# Shaping a nanobody against a DUF1398 protein

A leucine on one of the target's helices lies amid side chains from two loops of the starting nanobody, and a nearby β-strand offers its backbone for hydrogen bonding. The target is a DUF1398 domain-containing protein from Gammaproteobacteria.

Target sequence: MIDINLLKECLNKKVSFPERIRNLSKIGIERYYVDLMKLEITYYSQDGESYVERMPIENLPALANDFNQAKVIEAIRAAQKGEIDYPAFLRNIIAAGTVSYTVYLDGEQVIYVGRKGESHTEKFHF

Starting nanobody: QVQLVESGGGLVQTGDSLRLSCAASGRTDIIRIMGWFRQAPGKERELVAAIDVKSDDTYYADFAKGRFTISRDNAKNMLYLRMSSLKPEDTAVYYCAAFVTYRLGRRVVLSIYWGQGTQVTVSS

In silico complex, binder last:
């Protein structure tokens, strides 16, 4: 049932990040991993299963060699303020050297990772 | 693994009705949700309506409620969108979509298949 509920979540992408987190938690997702190199999102359930979907995004910028934490933070703040949409956010963090990020629903944080294991942690509480 | 072919688009006048059709073929057994999306020039693709193939529960975007009706013919693997009271802002390419799942051990793959799209143009 988690699979059908994830598909239903994909139907309306206009929900806020807090609402998305609440919805995913209700269906039993504990964390999800966004691989910006493979362009995949993997959801992990509390039951130990994984659910993978492809990201339908195009026209991505080149990945920077170095992880620019300041630029990653800048993109996060712009997205939080509604100044950029999700596709623009993804483009900005890739251009800043981000290769992946993980949203921990139970842990209430997001960890952004660069190609040399650099990281930036954003905590959230809703 | 799933092929979708839309038809029924065209040029119509404000206030007209139009029915879009979508033929599904291939691995139709893995389809969980079918839907219609639209994309106007310079805009993001947006949901119009969707239907759960098992329960027949339907979902509509706010702009579509009361004007559009999604339906299926299971025997023919057909999806329909009846659009009424059409307005110029409904002008877009309309896409049929099939949301599928299949299991590979402990991993479930979620996938979306798209048709080629059919143009709907509503003149004032």
């Amino acid at each position: 049932m988690i699979d059908i509920n994830l598909l239903k979540e994909c139907l309306n992408k206009k929900v806020s990040f807090p609402e998305r987190i609440r919805n995913l938690s209700k269906i039993g997702i504990e964390r999800y991993y966004v691989d910006l190199m493979k362009l995949e999102i993997t959801y992990y359930s509390q039951d130990g299963e994984s659910y993978v979907e492809r990201m339908p995004i195009e026209n991505l910028p080149a990945l920077a060699n170095d992880f620019n934490q300041a630029k990653v933070i800048e993109a996060i703040r712009a997205a939080q303020k509604g100044e950029i949409d999700y596709p623009a956010f993804l483009r900005n963090i890739i251009a800043a050297g981000t290769v992946s990020y993980t949203v921990y629903l139970d842990g209430e944080q997001v960890i952004y990772v660069g190609r040399k294991g650099e990281s930036h942690t954003e905590k959230f509480h809703f | 693994q799933v092929q979708l072919v839309e038809s029924g688009g065209g040029l119509v006048q404000t206030g007209d009705s139009l029915r879009l059709s979508c033929a599904a073929s291939g691995r139709t057994d893995i389809i969980r949700i079918m839907g219609w999306f639209r994309q106007a020039p310079g805009k993001e693709r947006e949901l119009v309506a969707a239907i759960d193939v098992k329960s027949d529960d339907t979902y509509y975007a706010d702009f579509a409620k009361g004007r559009f009706t999604i339906s299926r013919d299971n025997a023919k693997n057909m999806l329909y969108l009846r659009m009424s009271s059409l307005k110029p802002e409904d002008t877009a390419v309309y896409y049929c979509a099939a949301f599928v799942t299949y299991r590979l051990g402990r991993r479930v793959v979620l996938s979306i298949y798209w048709g080629q799209g059919t143009q709907v143009t509503v003149s004032s």

All structures and binding outcomes here come from computation, and none from measurement. Residues are numbered sequentially along each chain, not by an antibody scheme. Each variant is built on, and compared with, the best design so far, called the current lead.

At the start, the binder's CDR1 and CDR2 loops meet the target's helix, which carries Asp3, Ile4, Leu7, Lys8 and Leu11. CDR3 touches both this helix and the target strand from Glu49 to Glu53.

## Variant 1: Tyr59Gly, Phe99Val, Arg107Lys

Problem: What happens when two aromatic residues shrink and an arginine becomes lysine?

Solution: The modelled interface deteriorates sharply, and no reliable pose emerges. In the starting design, Tyr59 (CDR2) hydrogen-bonds to target Lys8, and Phe99 (CDR3) covers target Leu7 and Leu11. Glycine cannot make that side-chain bond, and valine has less reach. Lysine keeps the positive charge that Arg107 (CDR3) holds near target Lys38.

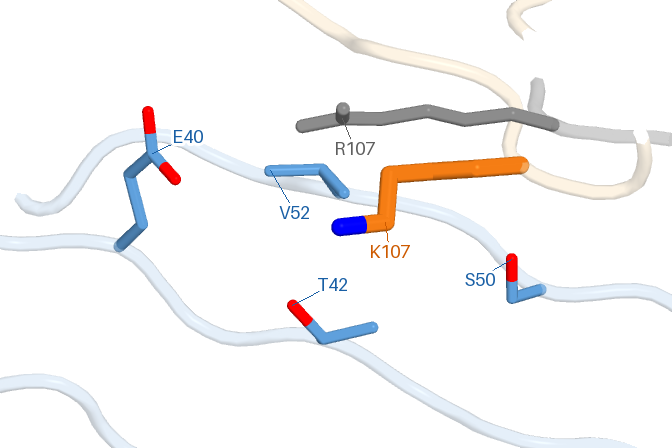
Arg107Lys near target Glu40, Thr42, Ser50 and Val52, with the old side chain gray, the new one orange and target residues blue. In every panel, a dashed line is a polar contact in that particular model; the text counts only contacts that most of the models share.

## Variant 2: Val100Leu, Val108Ile

Problem: How do two slightly larger hydrophobic residues fare in CDR3?

Solution: The modelled interface improves, and this variant becomes the current lead. Leu100 only grazes target Leu7, as valine did. Ile108 keeps the backbone hydrogen bonds to target Ser50 and Val52 and still rests on target Tyr51. Binder Arg106 gains a hydrogen bond involving backbone with target Ser50, but such similar contacts do little to explain the gain.

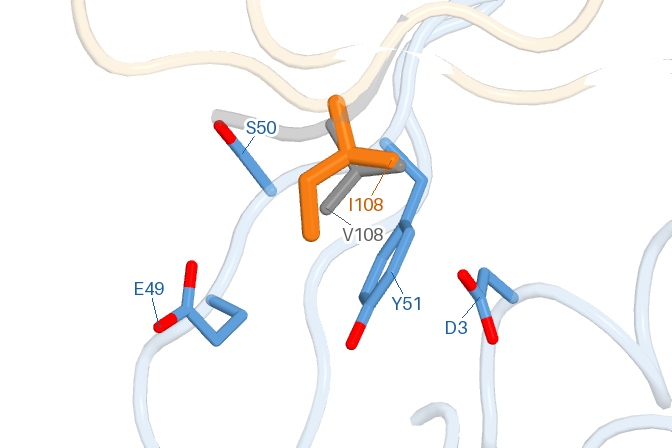
Val108Ile beside target Glu49, Ser50 and Tyr51.

## Variant 3: Arg107Gln, Val109Trp, Leu110Ile

Problem: What follows from reshaping three residues along the target strand?

Solution: The trio is expected to hurt badly. Gln107 stays against target Val52 but gives up both arginine's proximity to target Lys38 and the salt bridge it makes in the current lead with target Glu40. Trp109 adds contact with target Glu40, while Ile110 preserves leucine's contacts. Elsewhere, binder Arg32, Ala50 and Thr101 lose packing on target Ile4, Leu11 and Asp3, respectively, suggesting that changes at the strand disturb the fit on the helix.

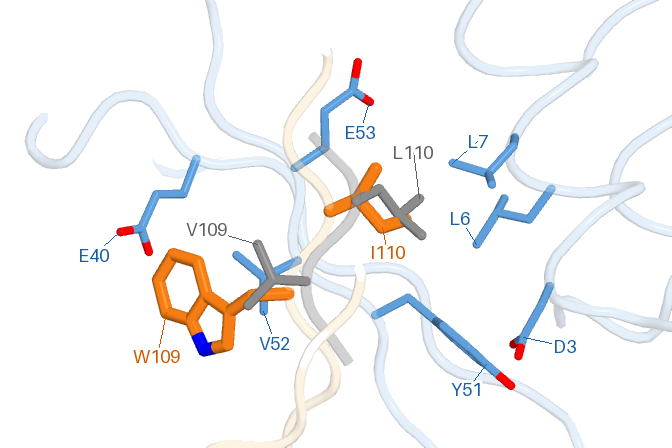
Leu110Ile and Val109Trp among target Leu6, Leu7, Glu40 and Val52.

## Variant 4: Arg32His, Asp52Ile

Problem: What is the effect of replacing a charged residue in each of CDR1 and CDR2?

Solution: The modelled interface deteriorates greatly, leaving no dependable pose. In the current lead, Arg32 forms a salt bridge with target Asp3 and lies across target Ile4 and Leu7, while Asp52 pairs with target Lys8. Histidine is mostly neutral and isoleucine is nonpolar, so both ion pairs are probably forfeited.

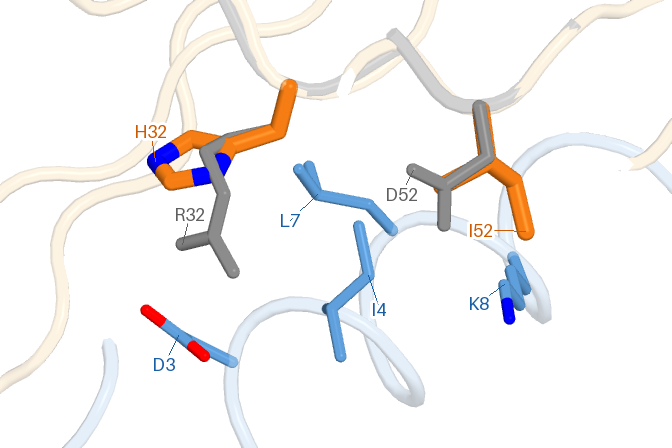
Arg32His and Asp52Ile, laid onto the earlier pose, near target Asp3, Ile4, Leu7 and Lys8.

## Variant 5: Asp52Leu, Asp57Trp, Phe99Tyr

Problem: What if two CDR2 aspartates turn hydrophobic and position 99 gains a hydroxyl?

Solution: Together these substitutions are expected to help, and all three enter the current lead. Leu52 trades the salt bridge with target Lys8 for packing on target Ile4. Trp57 lies against target Lys8 and Leu11, where aspartate had no stable contact. Tyr99 keeps target Leu7 and Leu11 but no longer touches target Cys10.

Binder Tyr59 loses its bond to target Lys8, Ile33 leaves target Ile4, and framework Glu44 no longer sits near the like-charged target Asp85. Broader nonpolar cover of the helix plausibly outweighs the lost polar bonds.

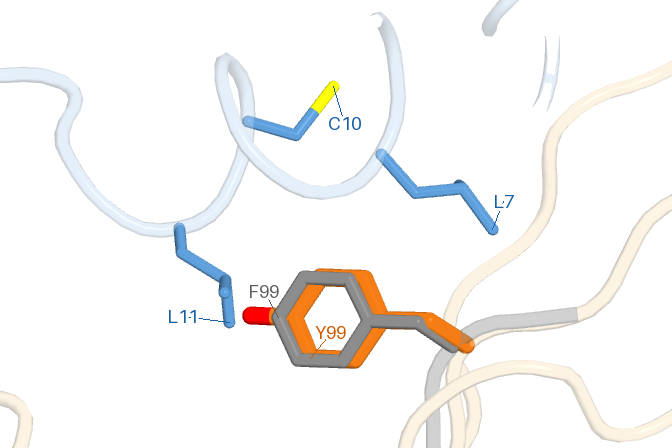
Phe99Tyr beside target Leu7, Cys10 and Leu11.

## Variant 6: Arg32His, Val109Thr

Problem: How does histidine at 32 fare alongside a polar counterpart of valine at 109?

Solution: The modelled interface deteriorates markedly. His32 touches target Leu7 but loses target Ile4 and the salt bridge to target Asp3. Binder Thr101 also loses its packing and hydrogen bond with that aspartate. Thr109 merely brushes target Val52, where valine packed, and binder Glu44 again approaches target Asp85. Both helix and strand seem less well held.

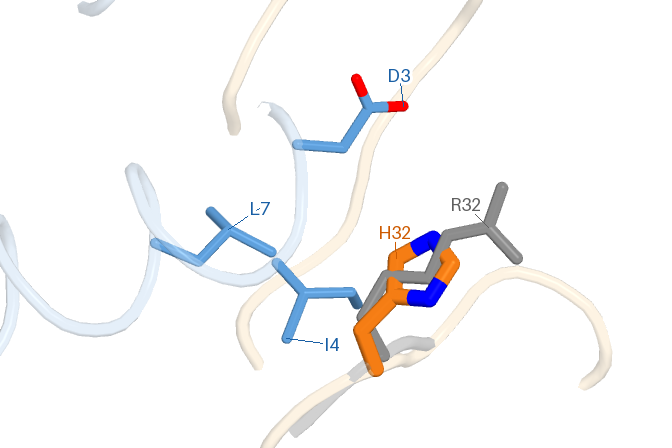
Arg32His near target Asp3, Ile4 and Leu7.

## Variant 7: Arg32His, Trp57Asp, Ile112Lys

Problem: What happens when the same histidine comes with two new charges?

Solution: The combination is expected to hurt severely, and no pose is trustworthy. Arg32's pairing with target Asp3 and Trp57's cover of target Lys8 and Leu11 are removed together, a likely cause. Ile112 in CDR3 has no lasting target contact to lose.

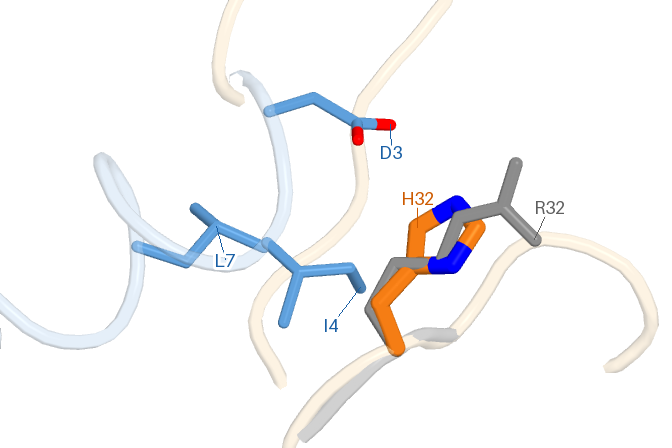
Arg32His, laid onto the earlier pose, near target Asp3, Ile4 and Leu7.

## Variant 8: Ile33Thr, Ile108Arg

Problem: What comes of making two isoleucines polar?

Solution: A large deterioration of the modelled interface follows, with no settled pose. Ile33 (CDR1) ordinarily packs against target Leu7, Lys8 and Leu11, and Ile108 against target Tyr51. Threonine offers less nonpolar surface, and a long, charged arginine may unsettle the strand pairing.

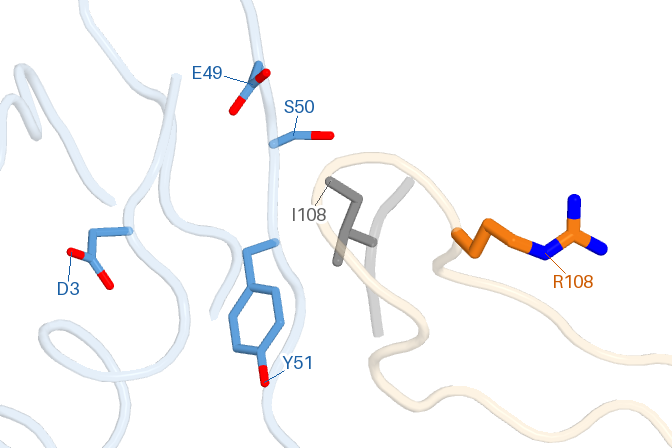
Ile108Arg beside target Glu49, Ser50 and Tyr51.

## Variant 9: Tyr99Met, Leu110Phe

Problem: What if CDR3 loses an aromatic ring at one position and gains one at another?

Solution: The exchange is expected to hurt greatly and yields no reliable pose. In the current lead, Tyr99 covers target Leu7 and Leu11. Leu110 touches target Leu6, Leu7 and Glu53 while bonding to the backbone of target Val52. Both replacements are hydrophobic, so shape may be the difficulty.

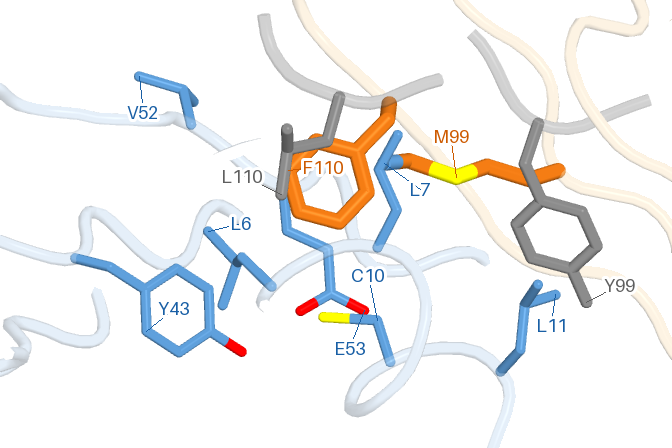
Leu110Phe and Tyr99Met among target Leu6, Leu7, Leu11 and Val52.

## Variant 10: Arg32Trp, Trp57Tyr, Val109Ile

Problem: How does tryptophan at 32 fare with two conservative substitutions?

Solution: The modelled interface deteriorates steeply, and its pose is uncertain. Tryptophan cannot reproduce Arg32's salt bridge to target Asp3. Tyr57 offers a smaller ring to target Lys8 and Leu11, and Ile109 adds bulk where valine meets target Val52. Any of these could contribute.

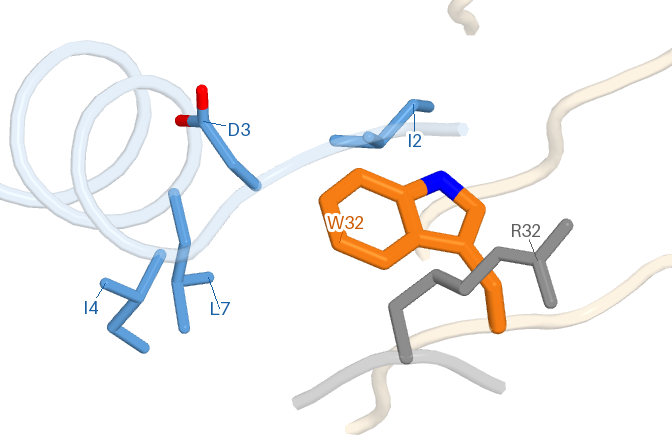
Arg32Trp near target Ile2, Asp3, Ile4 and Leu7.

## Variant 11: Thr101Lys, Arg103Lys, Val109Thr

Problem: What do two lysines and a threonine do in CDR3?

Solution: They are expected to hurt considerably, with no credible pose. Thr101 normally hydrogen-bonds to target Asp3 and sits against target Leu7, where lysine may be too long despite its complementary charge. Lys103 keeps the charge that Arg103 presents to target Glu49 but changes its geometry. Thr109 brings a hydroxyl to the nonpolar contact with target Val52.

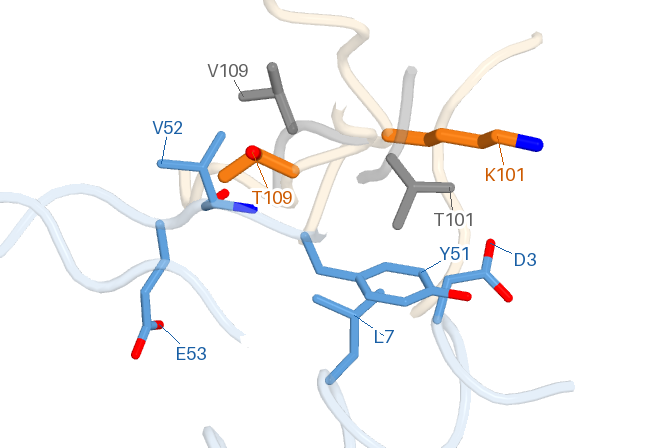
Thr101Lys and Val109Thr, laid onto the earlier pose, near target Asp3, Leu7 and Val52.

## Variant 12: Tyr99Ser, Arg107Leu

Problem: What is the result of a small polar residue at 99 and a hydrophobic one at 107?

Solution: The modelled interface deteriorates heavily, and no pose can be relied on. Serine is probably too small to replace Tyr99 over target Leu7 and Leu11. Leucine removes Arg107's charge, ending both attraction to target Glu40 and repulsion from target Lys38.

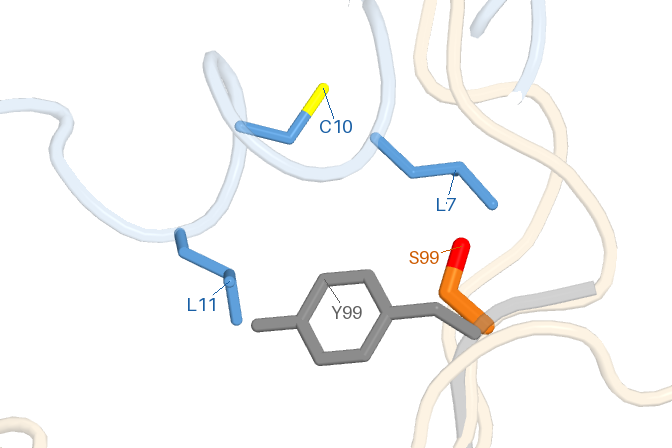
Tyr99Ser, laid onto the earlier pose, beside target Leu7, Cys10 and Leu11.

## Variant 13: Arg32Gln, Leu52Ile

Problem: How does a neutral amide at 32 fare with leucine's isomer at 52?

Solution: The pair is expected to hurt, though less drastically than the earlier setbacks. Gln32 retains target Leu7 but loses target Asp3 and Ile4. Ile52 keeps target Ile4 and adds target Lys8. Binder Ile33 regains target Ile4 and Glu46 pairs with target Lys14, while Glu44 nears target Asp85. The gains apparently fail to offset that repulsion and the lost salt bridge.

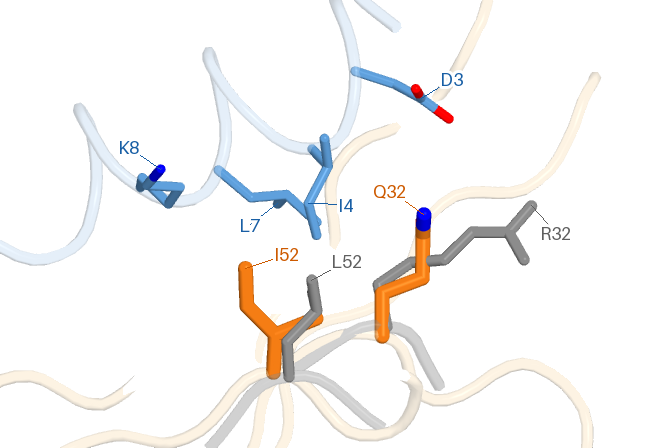
Arg32Gln and Leu52Ile near target Asp3, Ile4, Leu7 and Lys8.

## Variant 14: Ile108Val, Val109Ala

Problem: What happens when two neighbouring CDR3 side chains are trimmed?

Solution: The modelled interface deteriorates sharply and has no dependable pose. Ile108 and Val109 pack on target Tyr51 and Val52, respectively. Valine at 108 supported strand pairing in the starting design, so suspicion falls more on alanine, which is smaller and less inclined to form strands.

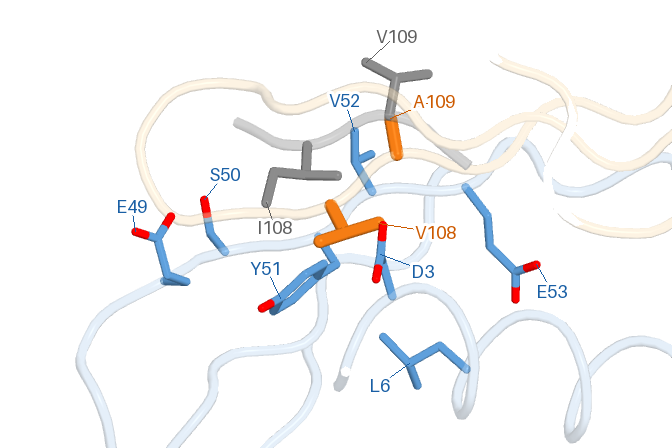
Ile108Val and Val109Ala, laid onto the earlier pose, along target Ser50, Tyr51 and Val52.

## Variant 15: Trp57Asn, Arg103Tyr, Ile108Val

Problem: How does valine at 108 fare with asparagine at 57 and tyrosine at 103?

Solution: These substitutions are expected to hurt a great deal, and the pose is unresolved. Asparagine lacks Trp57's broad surface for target Lys8 and Leu11, tyrosine cannot form Arg103's salt bridge with target Glu49, and valine offers less to target Tyr51. Their shares cannot be separated.

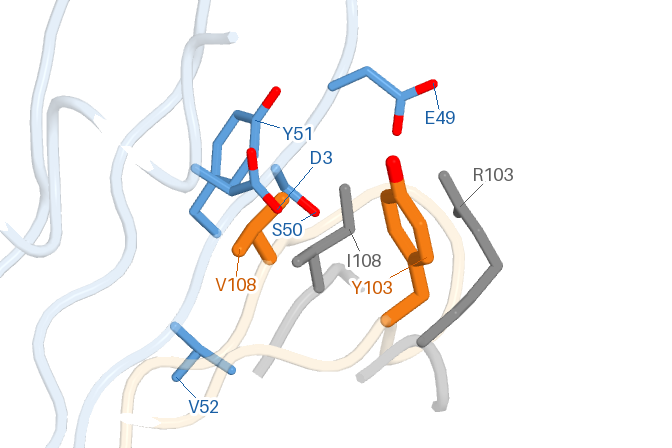
Ile108Val and Arg103Tyr, laid onto the earlier pose, near target Glu49, Ser50 and Tyr51.

## Variant 16: Arg32Tyr, Trp57Asp, Ile112Ala

Problem: What follows from tyrosine at 32, aspartate at 57 and alanine at 112?

Solution: The modelled interface deteriorates greatly, without a convincing pose. As in variant 7, the binder gives up the charge facing target Asp3 and the ring covering target Lys8 and Leu11. These are likelier causes than the loss of Ile112, which has no regular target contact.

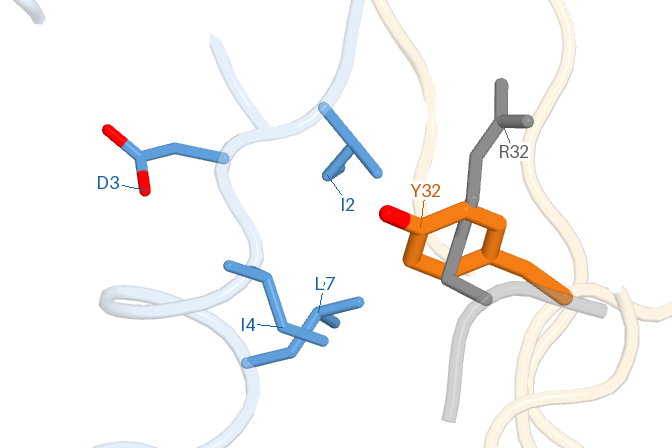
Arg32Tyr near target Ile2, Asp3, Ile4 and Leu7.

## Variant 17: Ser55Gly, Arg107Thr, Ile112Ala

Problem: What do smaller residues at 55, 107 and 112 bring?

Solution: The modelled interface improves, making this the current lead. Thr107 gives up the salt bridge to target Glu40 and escapes the like charge of target Lys38. It hydrogen-bonds to target Ser50 and packs along target Ser50, Tyr51 and Val52. Framework Phe37 also gains contact with target Leu11.

Positions 55 (CDR2) and 112 make no persistent contact before or after. Threonine's short, branched, hydrogen-bonding side chain is thus a plausible source of the gain, although indirect effects of the other two remain possible.

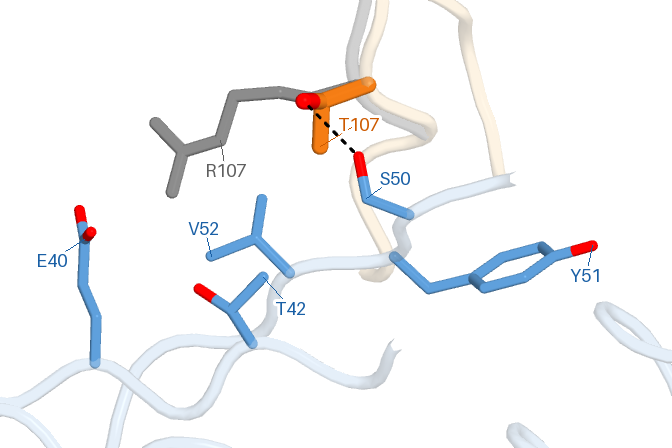
Arg107Thr near target Glu40, Ser50, Tyr51 and Val52.

## Variant 18: Tyr99Val, Leu100Tyr, Thr101Ile

Problem: What if three consecutive residues early in CDR3 change?

Solution: The set is expected to hurt severely, and no reliable pose is found. Valine removes Tyr99's ring from target Leu7 and Leu11. Tyrosine adds bulk where Leu100 only skims target Leu7, and isoleucine replaces the small, polar Thr101 against target Asp3 and Leu7. The helix may no longer fit this stretch.

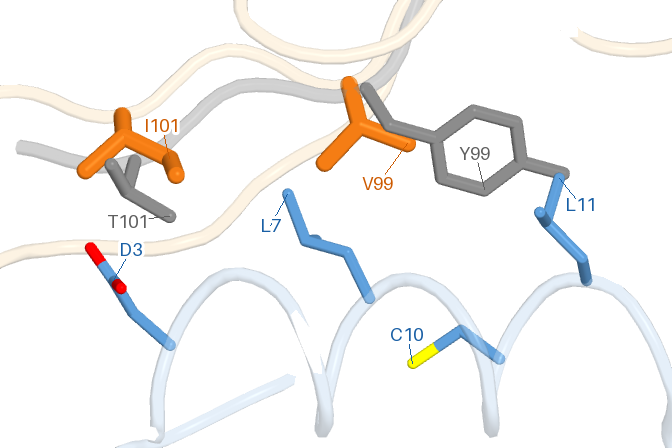
Tyr99Val and Thr101Ile, laid onto the earlier pose, near target Asp3, Leu7 and Leu11.

## The final design

Variant 17 is the best overall, with a confidently modelled interface that is greatly improved over the start. It carries Asp52Leu, Ser55Gly, Asp57Trp, Phe99Tyr, Val100Leu, Arg107Thr, Val108Ile and Ile112Ala.

Final sequence: QVQLVESGGGLVQTGDSLRLSCAASGRTDIIRIMGWFRQAPGKERELVAAILVKGDWTYYADFAKGRFTISRDNAKNMLYLRMSSLKPEDTAVYYCAAYLTYRLGRTIVLSAYWGQGTQVTVSS

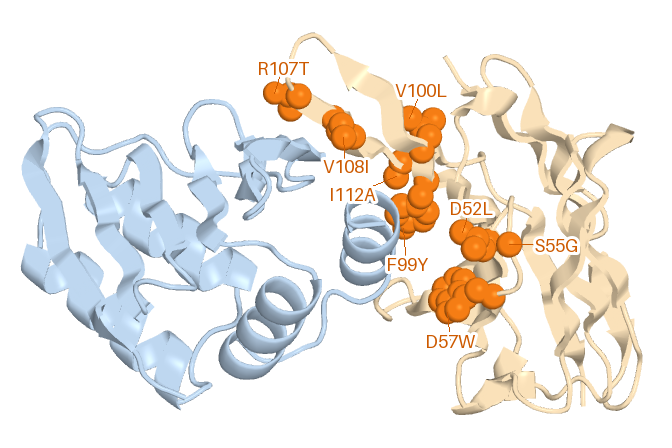
The final complex, with the target pale blue, the binder pale orange and side chains that differ from the start shown as orange spheres.

## What this target wants

On the helix, the predictions favor nonpolar cover of target Ile4, Leu7 and Leu11. The binder supplies it with Ile33, Leu52, Trp57 and an aromatic ring at 99, supported by Phe37, Leu47 and Ala50. At target Asp3, they favor Arg32, whose charge and long chain serve both polar and nonpolar neighbours, with a small threonine at 101.

On the strand, they favor compact, β-branched residues at binder positions 107 to 109 (threonine, isoleucine and valine), followed by Leu110 touching both strand and helix. Positions 108 and 110 supply backbone hydrogen bonds. At the margins, binder Arg103 pairs with target Glu49, and binder Glu44 with target Lys14.

The predictions argue against replacing Arg32, removing the ring at 99, shrinking Trp57 or altering Val109, since every variant that does so fares worse. Because substitutions always come in groups, these preferences remain inferences. Salt bridges need not all be kept: those at binder positions 52 and 107 give way to closer packing in variants whose modelled interfaces improve.